Minibinder design against an LRAT domain-containing protein

The target was an LRAT domain-containing protein from Pseudoalteromonas.

Target sequence: MPLPILLGVSAAAVLANSFYRSEIEKQDKQRKLGLKASSAVGRYPCDHLPSEFQITPQIGSIVCCGVYNGFIHTGLVIDDDLVLELHGSGLSRAISFKRFLQDRSGQHIFIATDTLANPIIFDFDQEHVARQVFAYHDYHVSKRNCYSHSWYCLTGKMTPFASFELFNKALSSLVGHSIYWDRAKIKKLTS

Starting binder sequence: MIKFMEVILRANSSNKNGGDIKGLEYYMVEDKGFSEEEFKEELRKIVKTSKDEALKERLEDYLK

Folding the sequences together gives this model.
């Protein structure tokens, strides 16, 4: 009773891969034409496609990288080579870009930008953010996760985000335009 | 060096467990590759320039 023909690759996995590549190609075409993106995510972060832009992160940038099973991890840049993030252990910590990527399965760090590939500079209250660092929080995949922690650091409000898409909808609403995820240019990662 | 280091330390000036100092030491030494003495030197610079007397006392106690 051999099953027909899904030799280590499911039909859903093949379709999902096709969809992501096709969607990103559409996003890049719309962006080049200067058209307004139709959704909160103007360009998905993707390790497997060429990046037209490499953008130096700024203080106030939101960055992301891939983790297991295609989940996305986020952090807030609070100083030169210093990223505030919520670790899966519940520890809010400040780490280098190298460390932010090293503990994850992704190949590249991505930074939130606008249509013209300018890094978005999110304003944050320095004392509020400083009080979060090196404290333990209850981690919950849908209620208190890296997205909700990043949002709390930016806004002072604890809002649960169960998905990357929901987090991007909130960021997009905050800044008034779609969020584009371009590759970050980080010198010490490549040497 | 790390411009945000004093902000983190000041925000925790009433916290006596030292977790902020240890976390910043880990960042500088284990993550960034500085020596422990280089980390202490950054703390001494903060002691010299800070106007927050509670912070200065806490850092001086650590540096003993």
């Amino acid at each position: 009773m051999p099953l027909p023909i899904l030799l280590g690759v499911s039909a859903a996995a093949v379709l999902a891969n096709s969809f992501y590549r096709s969607e990103i190609e559409k996003q890049d075409k719309q962006r080049k034409l200067g058209l307004k993106a139709s959704s909160a995510v103007g360009r998905y972060p993707c390790d497997h496609l060429p990046s037209e832009f490499q953008i130096t992160p700024q203080i106030g940038s939101i960055v992301c990288c891939g983790v297991y099973n295609g989940f996305i991890h986020t952090g807030l840049v609070i100083d030169d080579d210093l990223v505030l993030e919520l670790h899966g252990s519940g520890l809010s910590r400040a780490i280098s870009f190298k460390r932010f990527l090293q503990d994850r399965s992704g190949q590249h760090i991505f930074i939130a930008t606008d249509t013209l590939a300018n890094p978005i500079i999110f304003d944050f209250d320095q004392e509020h953010v400083a009080r979060q660092v090196f404290a333990y929080h209850d981690y919950h995949v849908s209620k208190r996760n890296c997205y909700s922690h990043s949002w709390y650091c930016l806004t002072g409000k604890m809002t649960p985000f169960a998905s990357f898409e929901l987090f991007n909808k909130a960021l997009s609403s905050l800044v008034g335009h779609s969020i584009y995820w371009d590759r970050a240019k980080i010198k010490k990662l490549t040497s | 060096m790390i411009k945000f280091m004093e902000v983190i330390l000041r925000a925790n000036s009433s916290n006596k467990n030292g977790g902020d100092i240890k976390g910043l030491e880990y960042y500088m030494v284990e993550d960034k590759g500085f020596s422990e003495e280089e980390f202490k030197e950054e703390l001494r610079k903060i002691v010299k320039t800070s106007k927050d007397e509670a912070l200065k006392e806490r850092l001086e106690d650590y540096l003993k």

All structures and changes in binding described here were predicted by computer, and none was measured experimentally.

Trial 1. S14D and N15K changed two binder loop residues that had no steady contact with the target. The modelled interaction got stronger, and the variant became the current lead. D14 grazed target R131, binder N12, K15 and D20 settled against target F134, and N12 hydrogen-bonded to the backbone of target A130. These gains probably outweighed the contacts lost by binder F4 and L24, though neither mutation can be credited alone.

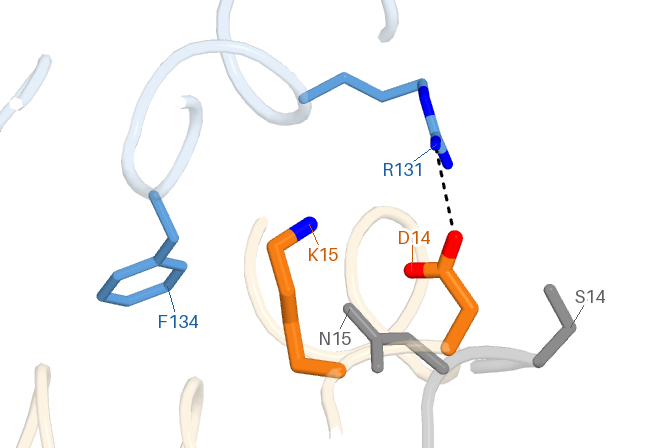
S14D and N15K near target R131 and F134, with old side chains gray, new ones orange and target residues blue. Dashes in these pictures mark polar contacts in a single prediction; the text follows the consensus of the predictions, so the two can differ.

Trial 2. G23I replaced a glycine in the binder's second helix that lightly touched target F134. The predicted effect was strongly negative. The binder could no longer be placed reliably, suggesting that the helix lay too close to the target to admit a branched side chain here.

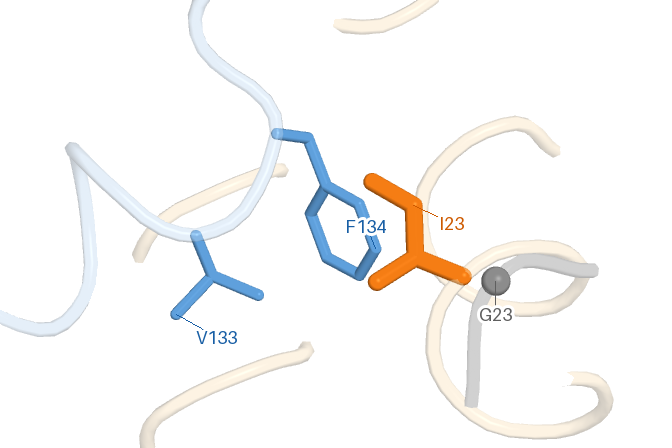
G23I laid onto the earlier design's pose, beside target V133 and F134.

Trial 3. K3G, N12Q and D14Y altered the first helix and its flanking loops. K3 had made a backbone hydrogen bond to target D79 and a salt bridge to D80, N12 had contacted target A130 and F134, and D14 had grazed target R131. The modelled interaction became much weaker. No dependable pose emerged. Losing the lysine's charge or lengthening the hydrogen-bonding amide may have contributed.

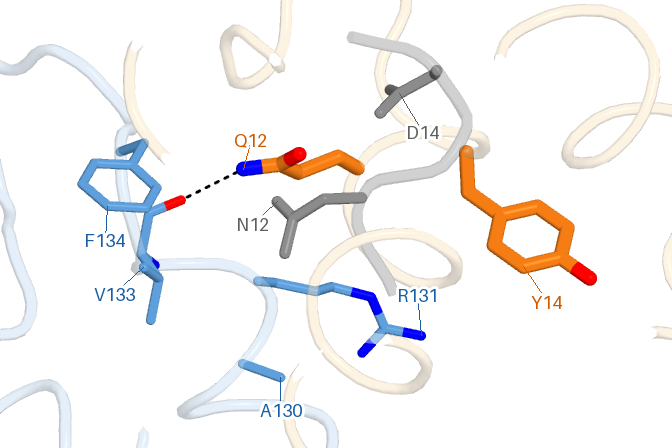
N12Q and D14Y with target A130, R131, V133 and F134.

Trial 4. V7A in the first helix accompanied Y27L and K32R in the second. V7 had rested on target Q126, Y27 had hydrogen-bonded to the backbone of target D81 while covering L82, I95 and S96, and K32 had formed a salt bridge with target D81. A large negative effect was predicted. A7 made only glancing contact, L27 lay against target L82 and A94, and R32 bonded to the backbone of target D80. Losing both polar links to D81 was a plausible cause.

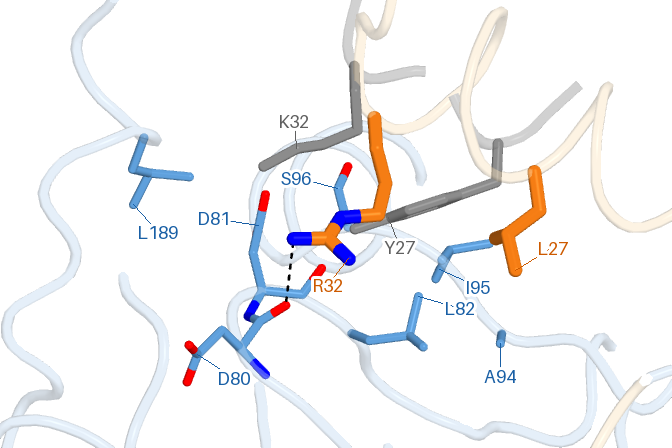
Y27L and K32R with target D80, D81, L82, A94, I95 and S96.

Trial 5. K3A, E30D and K32E changed one residue in the opening loop and two in the second helix. The lysines had paired with target D80 and D81, and the backbone of E30 had bonded to target R99. The modelled interaction weakened sharply. There was no reliable pose, perhaps because removing two positive charges and adding a negative one suited this acidic target loop poorly.

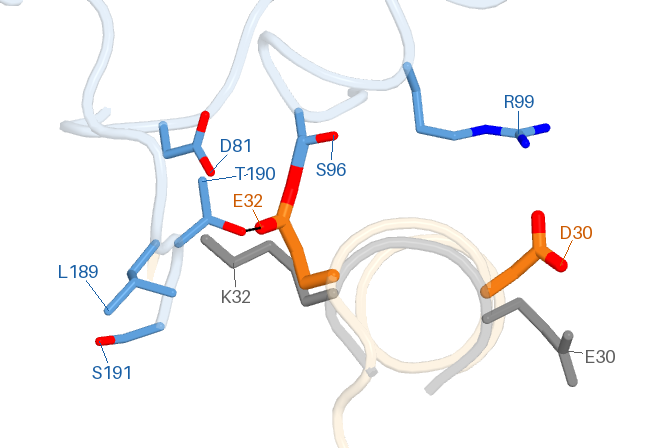
E30D and K32E near target D81, S96, R99 and L189.

Trial 6. D31S shortened a second-helix aspartate that hydrogen-bonded to both the backbone and side chain of target S96 and formed a salt bridge with R99. The predicted effect was strongly negative. This mutation alone left the pose uncertain, probably because serine lacked the reach and charge of the carboxylate.

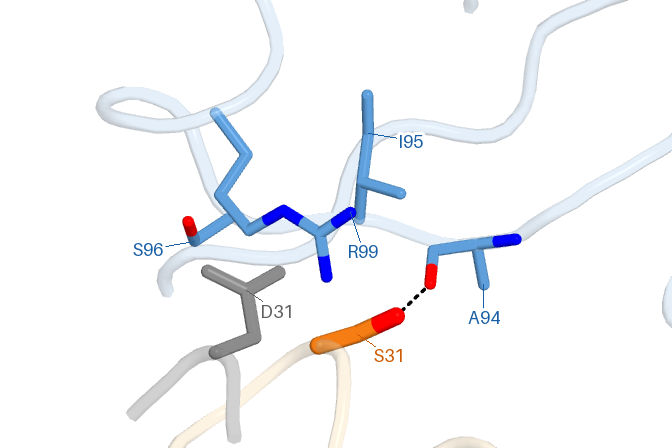
D31S with target A94, I95, S96 and R99.

Trial 7. F4S removed a first-helix ring that lay against target I78, D79, Q126, V129 and A130. The modelled interaction strengthened, making this the current lead. S4 kept the backbone hydrogen bond to target D79 and added one through its hydroxyl, while binder L24 regained contact with target F134. A small polar partner for D79 apparently served better than broad aromatic packing.

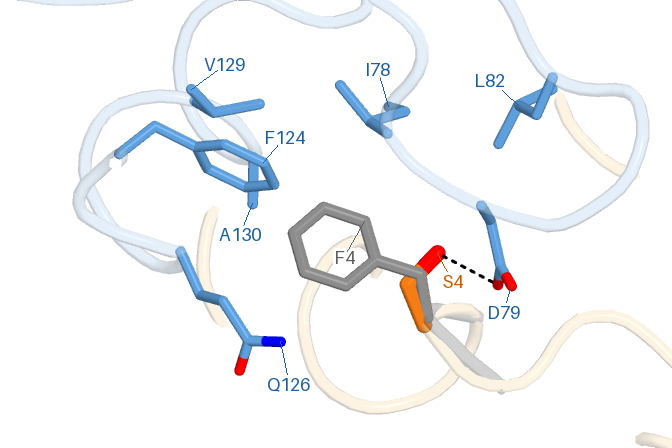
F4S among target I78, D79, Q126, V129 and A130.

Trial 8. V7I and A11D changed the first helix, where V7 skimmed target Q126 and A130, and A11 sat against target A130 and R131. The modelled interaction was far weaker. I7 packed more fully, but D11 lay near target E127, and binder N12 and D20 lost contacts. Repulsion between the two carboxylates was a likely cause, although the larger isoleucine may have shared in it.

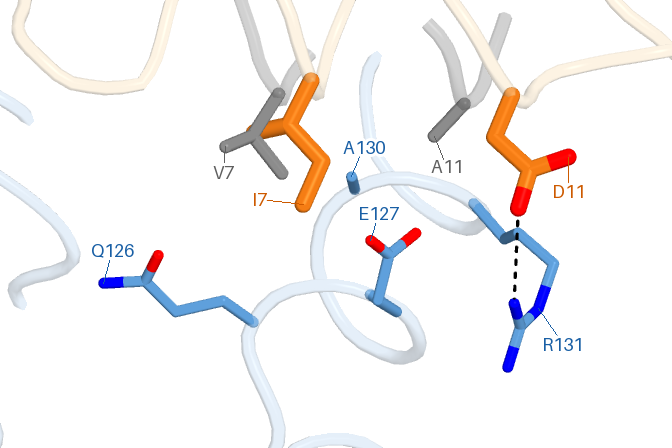
V7I and A11D facing target Q126, E127, A130 and R131.

Trial 9. S4L, D31S and K32P replaced the binder's helical partners for target D79, S96 and D81, respectively. The predicted effect was large and negative. No trustworthy pose remained. D31S had already been damaging alone, leucine could not supply the hydroxyl bond, and proline probably distorted the second helix as well as removing a salt bridge.

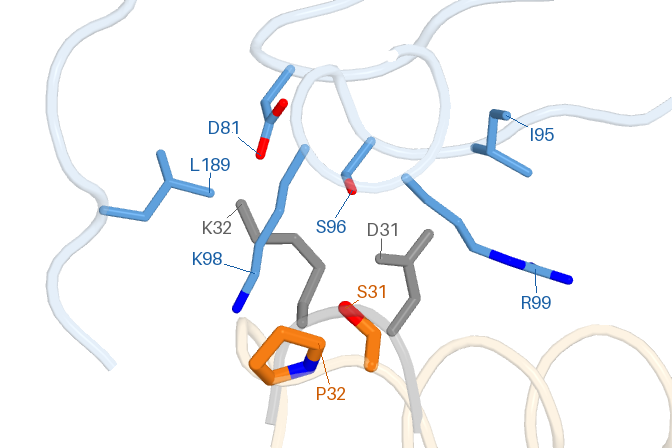
D31S and K32P laid onto the earlier design's pose, near target D81, S96 and R99.

Trial 10. A11V enlarged the first-helix alanine that rested on target A130 and R131. The modelled interaction was essentially unchanged, and the current lead stayed. V11 also reached target E127, but binder K3 lost its salt bridge and L24 its packing, which may have offset the gain.

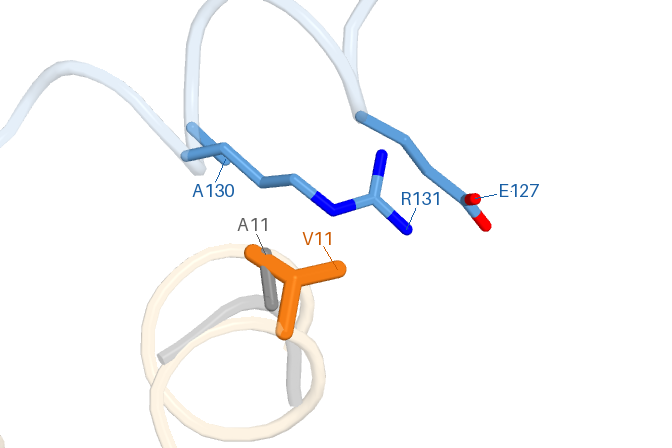
A11V beside target E127, A130 and R131.

Trial 11. I8E, L24H and Y27L spanned the first two helices. I8 had touched target A130, V133 and F134, L24 had met target F134, and Y27 had linked target D81 with the surface around I95. The modelled interaction grew much weaker. The binder had no well-defined placement. Putting polar groups against a hydrophobic patch and removing the tyrosine hydroxyl were both plausible costs.

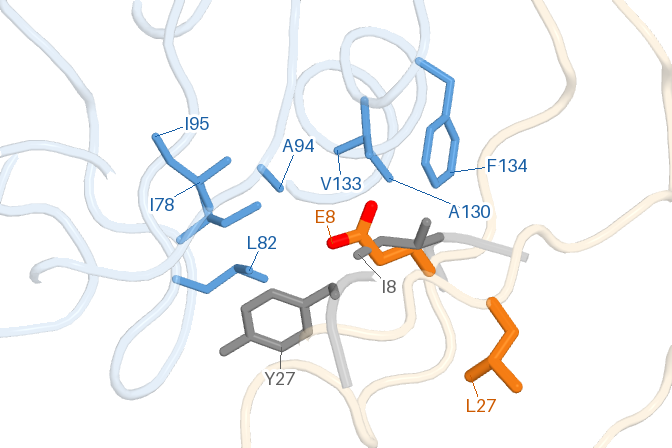
I8E and Y27L laid onto the earlier design's pose, with target L82, I95, A130, V133 and F134.

Trial 12. I2Y, K3Y and S4Y placed tyrosines at the entry to the first helix. I2 had brushed target D79, K3 and S4 had hydrogen-bonded to it, and K3 had paired with target D80. The predicted effect was negative. Y4 covered the surface once occupied by F4 and bonded to the backbone of target Q126 and A130. However, the side-chain links to D79 and D80 disappeared, and binder I8 no longer packed against A130. Bulk again seemed a poor substitute for polar contact with the acidic loop.

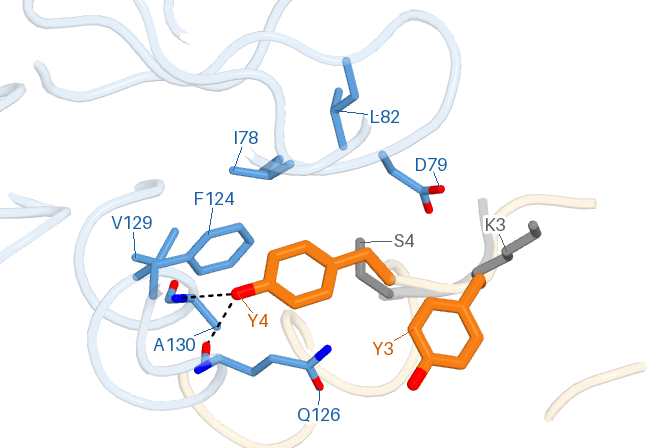
K3Y and S4Y with target I78, D79, Q126, V129 and A130.

Trial 13. G18N changed a loop residue with no steady target contact, while D20T and L24F changed second-helix residues lying against target F134. The modelled interaction got stronger, and all three mutations entered the current lead. F24 packed against F134 as binder N12, K15 and T20 eased away from it, and N18 made no lasting contact. Target R131 gained a salt bridge from binder D14 and a backbone hydrogen bond from A11. Ring-to-ring packing and these new bonds may explain the gain, but no mutation was tested separately.

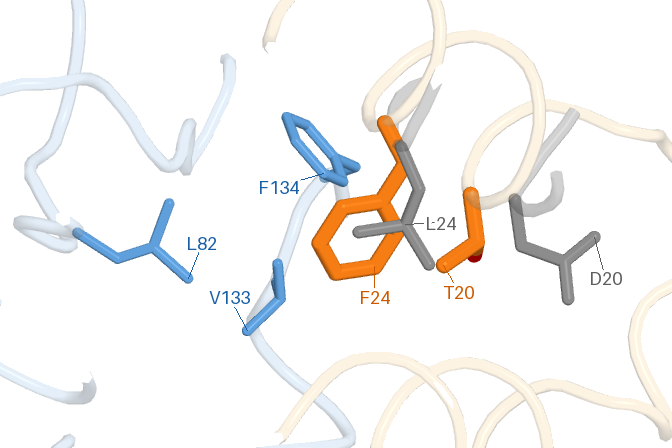
D20T and L24F near target L82, V133 and F134.

Trial 14. A11V came with S13A in a loop and E25K in the second helix. Of the old residues, only A11 steadily touched the target, at A130 and R131. The predicted effect was neutral, so none was kept. V11 added packing against target E127 and R131, apparently to little benefit, and the other two stayed clear of the interface.

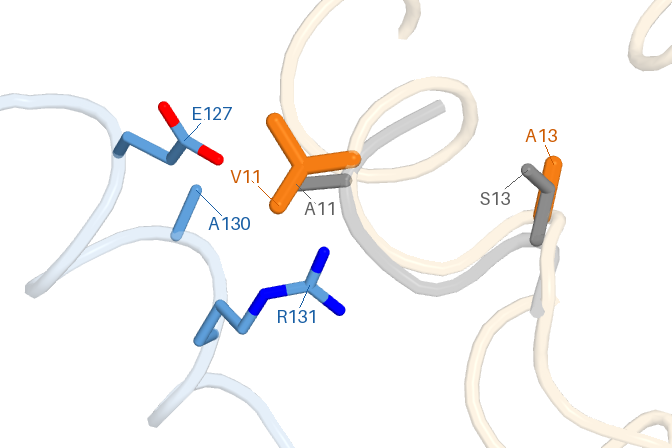
A11V and S13A with target E127, A130 and R131.

Trial 15. K15R, Y27H and D31S changed a loop lysine that grazed target R131 and A135, and the two second-helix residues lying against target S96. The modelled interaction weakened greatly. R15 bonded to the target backbone but approached the like charge of R131. H27 and S31 lacked their predecessors' hydrogen bonds, and binder K3 and S4 lost their backbone bonds to target D79. These losses probably dominated, consistent with D31S alone.

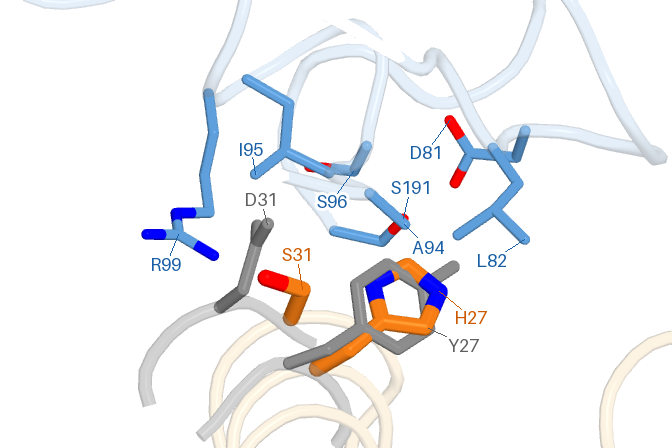
Y27H and D31S among target D81, L82, I95, S96 and R99.

Trial 16. V7T and A11V altered first-helix neighbours of target A130, and E57K changed a fourth-helix residue without steady contact. The modelled interaction held about level, leaving the current lead in place. T7 still skimmed A130, V11 reached target E127, K57 remained free, and binder K32 gained contact with target L189. Position 7 seemed peripheral enough to accept a hydroxyl.

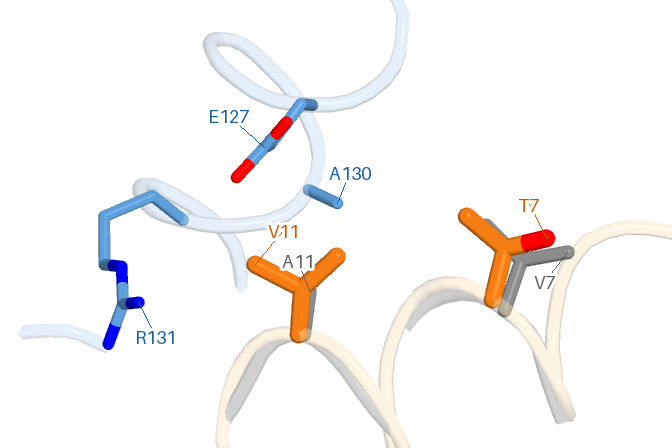
V7T and A11V facing target E127, A130 and R131.

Trial 17. K3H and D31N replaced the loop lysine bonded to target D79 and D80 and the helical aspartate contacting target S96 and R99. The predicted effect was strongly negative. H3 lost both the backbone bond and the salt bridge, and binder A11 lost its packing on target A130, whereas N31 preserved the aspartate's contacts. This pointed toward position 3, although removing a negative charge near R99 could also have mattered.

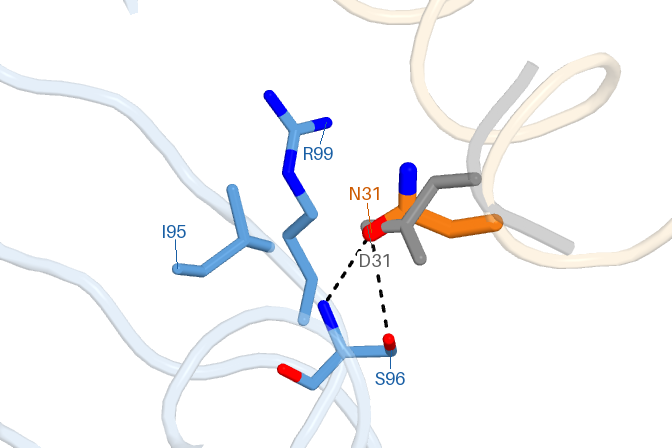
D31N beside target I95, S96 and R99.

Trial 18. V7T and A11V, again beside target A130, were combined with F34Y at a loop position with no steady target contact. Little change was predicted, and the current lead was retained. V11 lay against target E127, A130 and R131, while T7 and Y34 made no lasting contact. Valine at position 11 once more appeared merely tolerated.

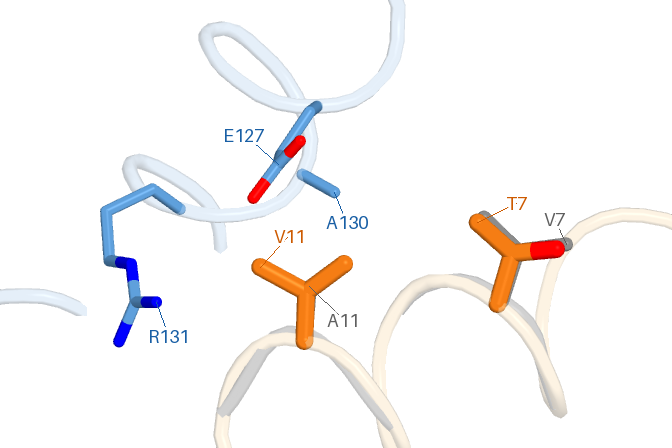
V7T and A11V near target E127, A130 and R131.

The best design came from trial 13 and carried F4S, S14D, N15K, G18N, D20T and L24F. Its interface was confidently predicted, and its modelled interaction was far stronger than that of the starting binder.

Final binder sequence: MIKSMEVILRANSDKKNNGTIKGFEYYMVEDKGFSEEEFKEELRKIVKTSKDEALKERLEDYLK

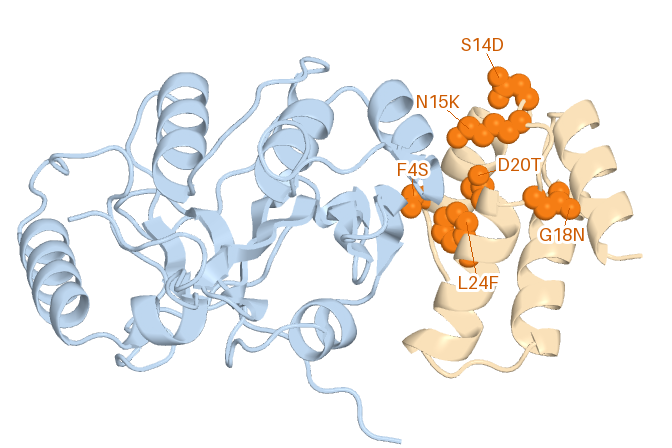
The whole final complex, with the target pale blue, the binder pale orange and side chains that differ from the start as orange spheres.

Along the target's acidic D79–D81 loop, the predictions favored lysines at binder positions 3 and 32 and a small hydrogen-bonding serine at 4. Around target L82, I95, S96 and R99, they favored tyrosine at 27 and aspartate at 31, although only the latter was tested alone. Against target A130–F134, the preferred binder combined hydrophobic I8 and F24, alanine or valine at 11, hydrogen-bonding N12, acidic D14 and glycine at 23.

The predictions argued against bulk at binder positions 4 and 23 and against shortening D31. Less directly, the combined mutations argued against acidic residues at 8, 11 or 32 and against replacing K3 or Y27.